# A helical minibinder against the DNA repair protein RecO

The target is RecO from the Terrabacteria group, possibly one domain of it: MLNKWEGIVLKTQPYGETNKIVTFMTREAGKVTAMARGAKKPSSRLASVTQPFTYGSFLIQQGRGMGTVQQGEPLESMRHIREDIVATAYASYAVELVDRLIESEKVEPYAFEVLVQALRAIEEGYDPEAIALFVEWKMLPFTGVQPILHECASCSAVDGEFAFSFTQGGFLCHRCFHQDPYIIRLTPTQLKLIRMFYSVPIEKIGKLTLKKETKKFIKKISTTIYEEQTGMRLKSKSFIEQLERAPQLFGANFESKKEASEETENPQADEN

The starting binder has 65 residues: MTKEEEIKRLIKEFMKKFEEEYDDDDDDLAEELKEFIRDLKALMKKNAGNLTWGDIFQIFLFGDQ

The site on RecO centres on a largely nonpolar helical surface formed by Ile85, Thr88, Ala89, Ser92 and Phe239, with Glu96, Lys235 and a strand carrying Lys11 nearby. The binder lays its third helix here, while its first two helices meet the target's stretch from Gln242 to Phe250.

All structures and outcomes here are computed, and none has been tested experimentally. Each variant is built on the best design so far, the incumbent, and its changes carry forward only if it takes that place.

## The third helix and its neighbours

The first variant combines F57E and Q58P. The binder's Phe57 lies against the target's Ile85, Thr88, Ala89, Ser92 and Phe239, and its Gln58 hydrogen-bonds to the target backbone at Leu10 and Thr12. Compared with the starting design, the pair is predicted to reduce affinity sharply. No reliable pose emerges. A buried carboxylate or a proline within the helix could each be responsible.

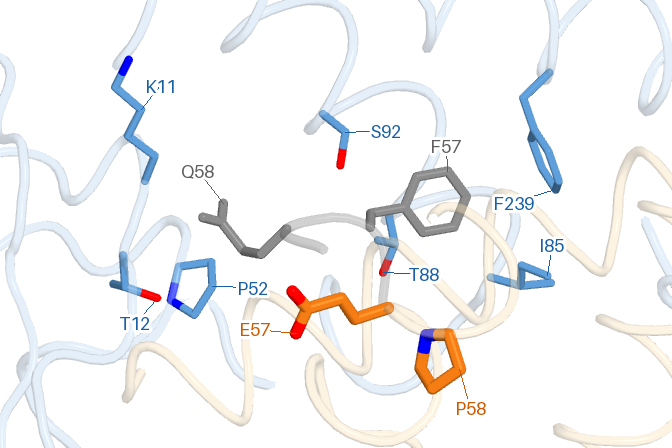
F57E and Q58P are laid onto the earlier pose near the target's Lys11, Ile85 and Phe239, with old side chains gray, new ones orange and target residues blue. Throughout, dashed lines are the polar contacts of just the one model drawn; the text counts only contacts that most of the models share.

Next, K34W replaces a lysine resting on the target's Leu249, and F57Y adds a hydroxyl to the ring on the central patch. The computed change in binding is a large decrease, and the binder cannot be placed with confidence. The hydroxyl may lack room or a partner, though the bulky tryptophan is also a suspect.

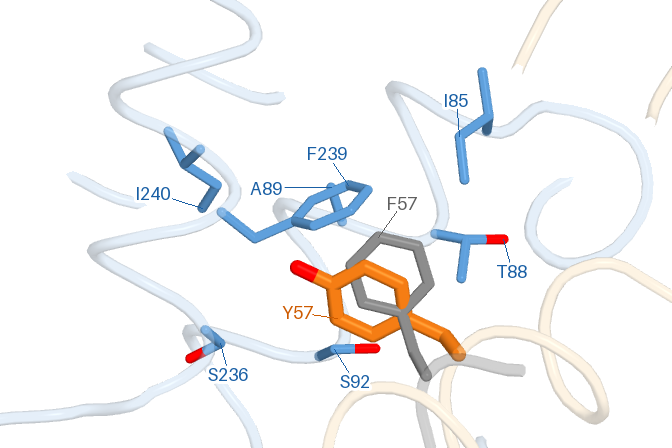
F57Y is shown among the target's Ile85, Ala89, Ser92, Ser236 and Phe239.

W53N comes with Q58H, at the glutamine facing the target's strand. The binder's Trp53 makes a backbone hydrogen bond to the target's Arg82 and covers its Glu83, Asp84, Ile85 and Thr88. Once both changes are in, affinity is expected to be far lower. There is no dependable pose, but losing the broad indole surface is a plausible cause.

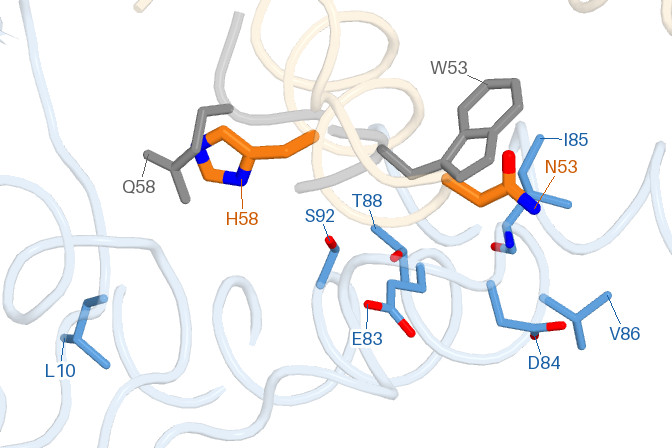
W53N and Q58H are overlaid on the earlier pose beside the target's Leu10, Asp84, Ile85 and Thr88.

Q58M and Q65G remove both binder glutamines along the target's strand, the second of which hydrogen-bonds to RecO's Lys11 and Gln13. This variant is predicted to preserve the incumbent's affinity and is not kept. Met58 still touches the target's Lys11 and Pro52, and the Gly65 backbone bonds to the target's Lys235. The original hydrogen bonds appear replaceable.

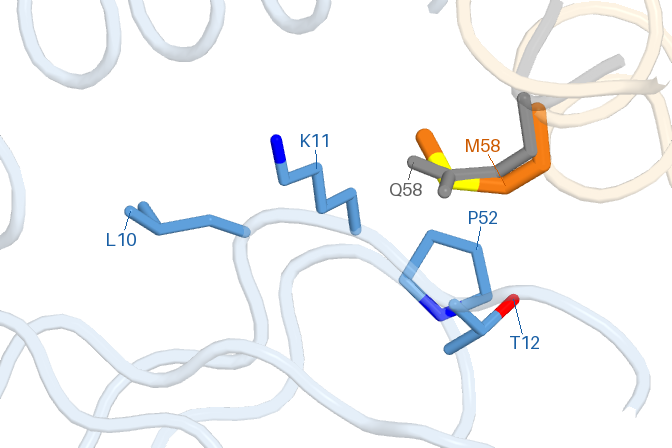
Q58M is shown with the target's Leu10, Lys11, Thr12 and Pro52.

L33Y alters a leucine lying on the target's Gln242, Leu249 and Phe250, while W53Y shrinks the ring over the target's Ile85. The modelled effect on binding is a decrease. Tyr53 retains the tryptophan's contacts, but Tyr33 finds no stable partner, and the binder's Phe18 leaves the target's Gln242. That points toward position 33, without isolating it.

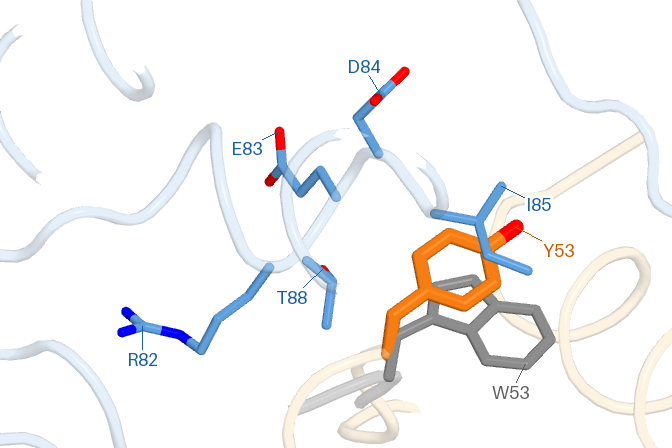
W53Y is shown against the target's Arg82 to Ile85 and Thr88.

L29D and L61E turn two leucines into acids. The first only grazes the target's Gln242 and Arg245, whereas the second sits among its Ser92, Glu96, Lys235 and Ser236. With these in place, predicted affinity is much lower, and no convincing complex forms. Repulsion between the new glutamate and the target's Glu96 is a likely contributor.

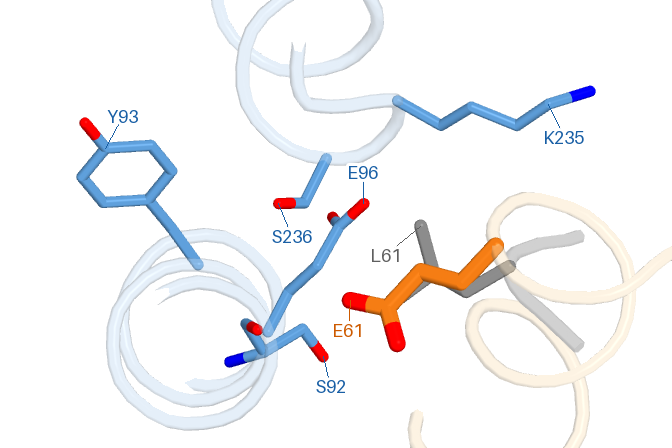
L61E is shown with the target's Ser92, Tyr93, Glu96, Lys235 and Ser236.

F60L and L61V trim adjacent side chains: a phenylalanine against the target's Lys235 and Phe239, and that same leucine beside its Glu96. Together they are predicted to enhance affinity, and this variant becomes the incumbent. Leu60 keeps the target's Phe239, and Val61 keeps its Glu96 and Ser236. Elsewhere, the binder's Leu33 gains RecO's Leu243 and its Phe62 gains RecO's Val95, although contact with the target's Phe250 is lost. Smaller hydrophobic groups may let the helix settle better, but neither change can be credited alone.

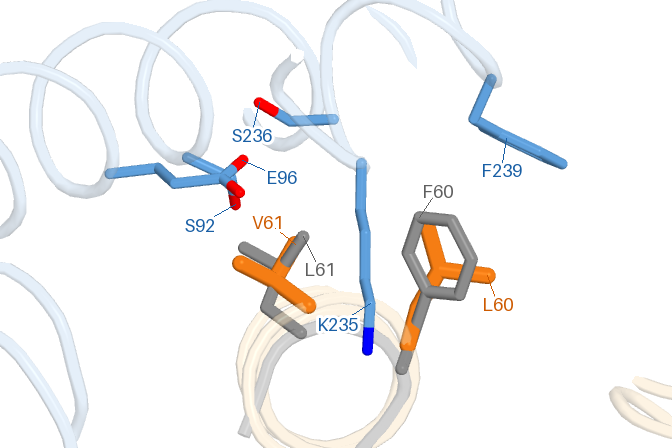
L61V and F60L are shown beside the target's Ser92, Glu96, Lys235, Ser236 and Phe239.

On this new background, F14R changes a residue that just brushes the target's Phe239, and F57E again replaces the ring on the central patch. The calculation returns a large decrease in binding, with no trustworthy pose. Both variants carrying Glu57 fare badly, which suggests that this patch does not accommodate a charge.

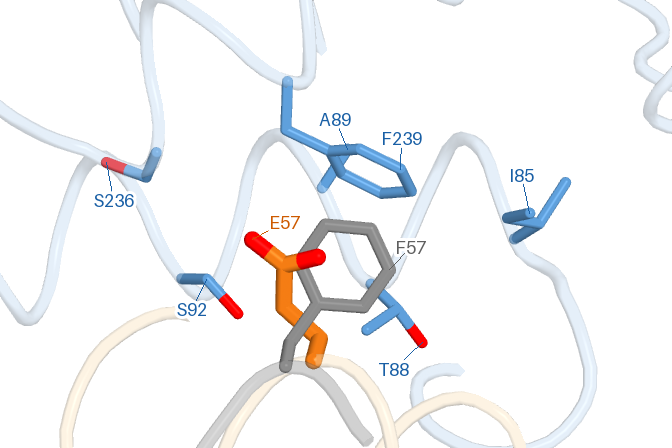
F57E is shown among the target's Ile85, Thr88, Ala89, Ser92 and Phe239.

K34L revisits the lysine on the target's Leu249, and F62L removes a ring spanning its Lys11, Val95 and Glu96. Once both leucines are present, affinity is expected to be far lower. Leu34 reaches the target's Ala246 and Leu249, but Leu62 makes only glancing contact, and the binder's Gln65 loses its bond to RecO's Lys11. The missing ring seems the likelier cause, although neither variant lacking Lys34 does well.

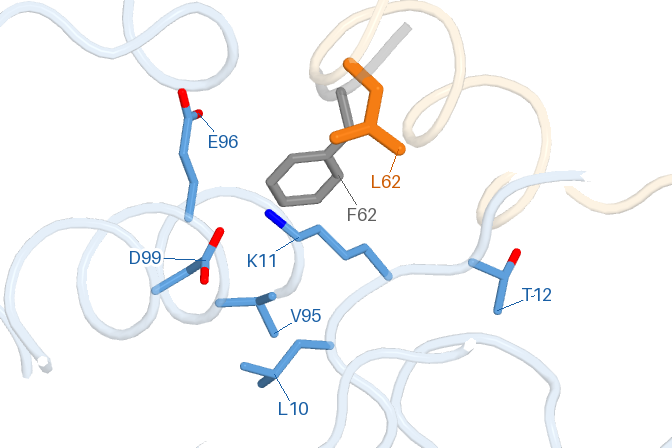
F62L is shown between the target's Leu10 to Thr12 and its Val95, Glu96 and Asp99.

F57L and Q58T return to the central ring and the glutamine bonded to the target's strand. Relative to the incumbent, they are predicted to preserve affinity, and are not adopted. Leu57 loses the target's Ile85 but holds the rest of the patch, while Thr58 simply leans on the target's Lys11. Position 57 apparently needs hydrophobicity more than aromaticity.

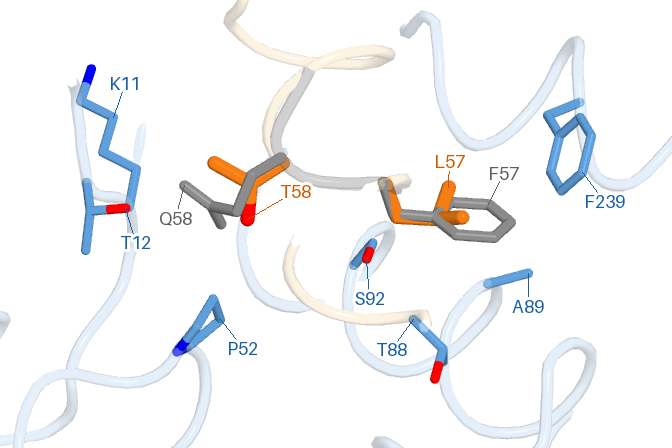
F57L and Q58T are shown with the target's Lys11, Thr88, Ala89, Ser92 and Phe239.

G54L adds a side chain where glycine skims the target's Pro52, Phe53, Arg82 and Thr88, and L60F restores the original ring beside its Phe239. Computed binding shows a large decrease, and the pose becomes uncertain. Since the starting design accommodates Phe60, crowding by Leu54 is the more natural explanation.

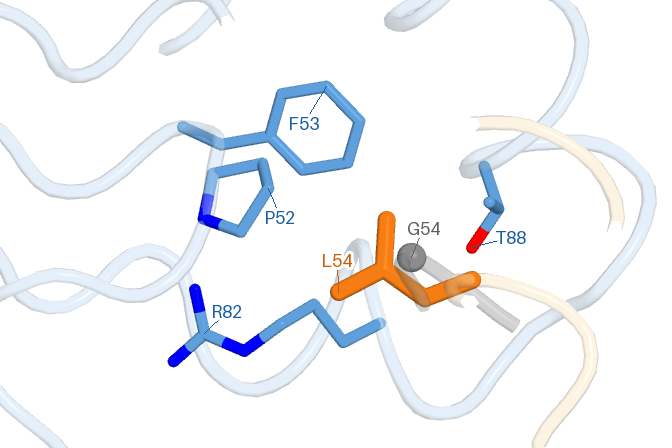
G54L is shown with the target's Pro52, Phe53, Arg82 and Thr88.

## The tail and the target's Lys235

V61H replaces the valine against the target's Glu96 and Ser236, and D64S replaces an aspartate salt-bridged to its Lys235. With both in the sequence, modelled affinity is much lower. No clear binding mode remains, so an oversized polar ring at position 61 cannot be distinguished from the loss of the ion pair.

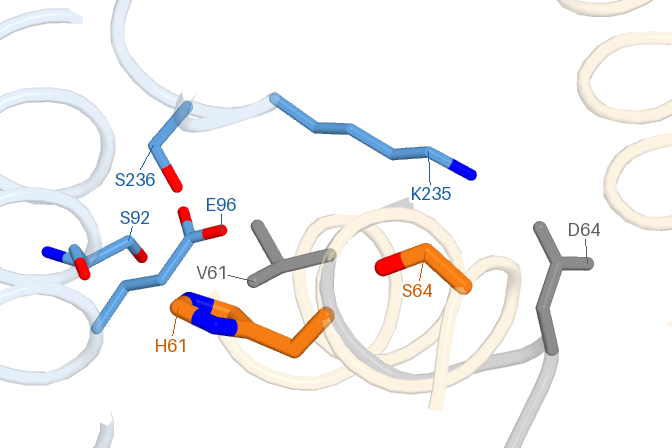
V61H and D64S are shown near the target's Ser92, Glu96, Lys235 and Ser236.

F36Q puts an amide where a ring meets the target's Phe239, while D64N neutralizes the partner of its Lys235. The pair is predicted to reduce affinity greatly. The binder shifts, both new residues make only marginal contact, and its Leu33 leaves the target's Leu243 and Leu249. New salt bridges from the binder's Glu21 and Glu32 to the target's Arg245 and Lys235, respectively, apparently do not compensate.

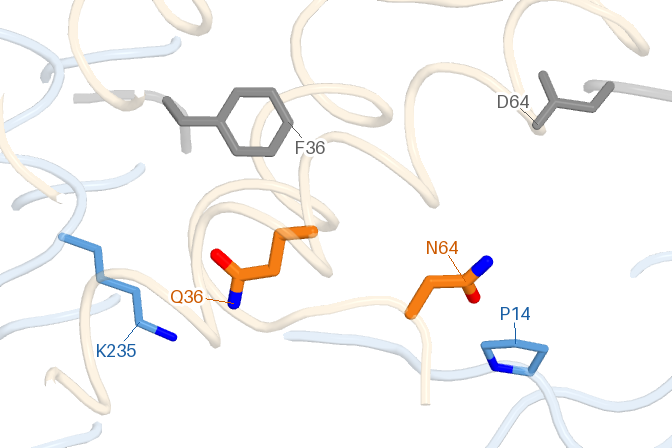
D64N and F36Q are shown near the target's Pro14 and Lys235, with the old binder laid onto the new pose.

## Around the target's helix from Lys235 to Arg245

D26S changes a loop residue with no persistent target contact, and F36L replaces the ring on the target's Phe239. The computed change in binding is essentially none, so the incumbent stays. Leu36 now hardly reaches that phenylalanine, while Ser26 hydrogen-bonds to the target's Arg245. Small gains and losses may cancel.

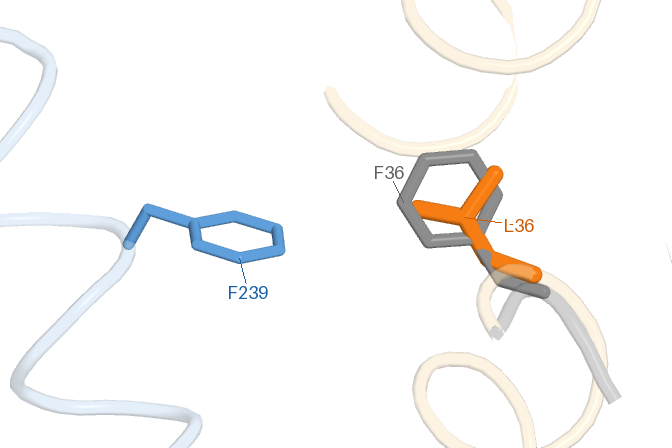
F36L is shown beside the target's Phe239.

F18H alters a ring lying on the target's Gln242, and Q65T alters the terminal residue bonded to its Lys11. With these installed, expected affinity is about unchanged, and neither carries forward. His18 keeps the packing and adds a hydrogen bond to the target's Gln242, while Thr65 has no lasting contact. Again, the terminal glutamine looks dispensable.

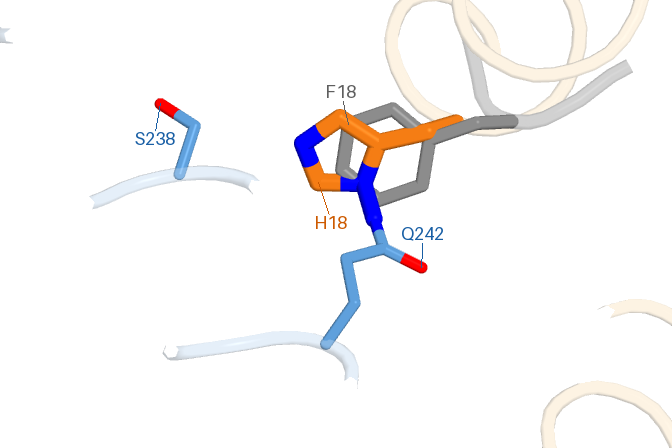
F18H is shown with the target's Ser238 and Gln242.

D26N, at the loop position without a steady partner, accompanies L29F, at a leucine that meets the target's Arg245 in the incumbent. The variant is predicted to preserve affinity and is set aside. Asn26 remains unengaged, and Phe29 touches the target's Gln242 and Arg245. Extra packing at this edge seems to add little.

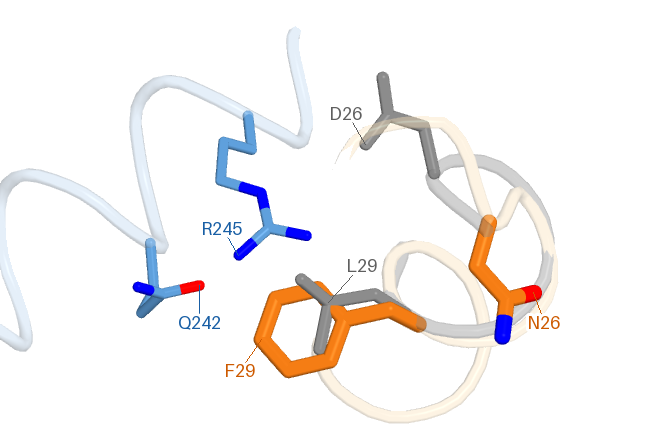
L29F and D26N are shown near the target's Gln242 and Arg245.

D55N changes an aspartate in faint contact with the target's Pro52, and V61E changes the valine on its Glu96 and Ser236. The predicted effect on binding is a large decrease, with no credible pose. As with L61E, an acid next to the target's Glu96 is the probable difficulty.

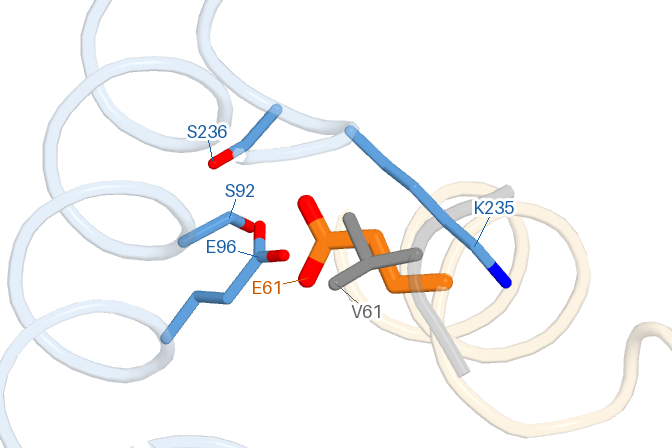
V61E is shown among the target's Ser92, Glu96, Lys235 and Ser236.

F14Y and A30I enlarge two lightly engaged residues, one near the target's Phe239 and the other near its Ala246 and Gln248. Once they are in the sequence, affinity is predicted to be higher, and the variant becomes the incumbent. Tyr14 lies against the target's Gln242 and hydrogen-bonds to it, whereas Ile30 only brushes the target's Arg245 and Ala246. The tyrosine offers the more visible explanation, but it is not tested alone.

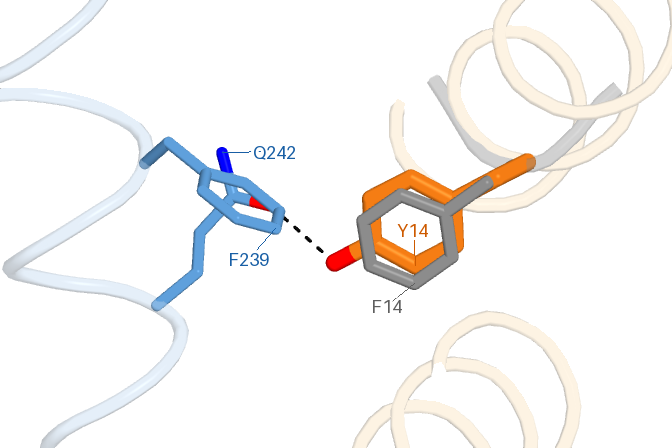
F14Y is shown with the target's Phe239 and Gln242.

## The interface as a whole

The best design overall carries F14Y, A30I, F60L and L61V: MTKEEEIKRLIKEYMKKFEEEYDDDDDDLIEELKEFIRDLKALMKKNAGNLTWGDIFQILVFGDQ

Its interface is modelled with confidence, and it is predicted to bind far better than the starting design.

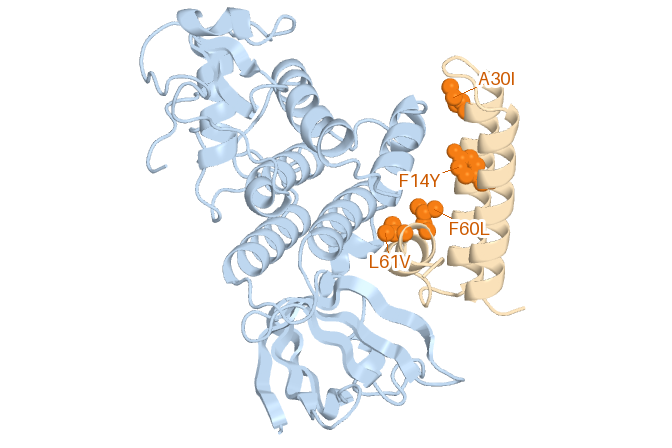
The final complex is shown with the target pale blue, the binder pale orange and the side chains that differ from the start as orange spheres.

Because the changes come in pairs, preferences at single positions remain inferences. The predictions favor a closely fitted hydrophobic face on the binder's third helix: an aromatic at 53 over the target's Ile85, phenylalanine or leucine at 57 on the central patch, and phenylalanine at 62 between the target's Lys11 and Val95. They also favor keeping glycine at 54 and pairing leucine at 60 with valine at 61.

Around that core, they favor the binder's Leu33 and a nonpolar residue at 36 toward the target's Phe239, retention of the binder's Lys34, an aspartate at 64 for the target's Lys235, and tyrosine at 14, with isoleucine at 30, along the helix bearing the target's Gln242. Binder positions 18, 26, 29, 58 and 65 accept at least some substitutions. The predictions argue against acids at 57 or 61, bulk at 54, proline within the third helix, and trading the core's hydrophobic side chains for polar ones.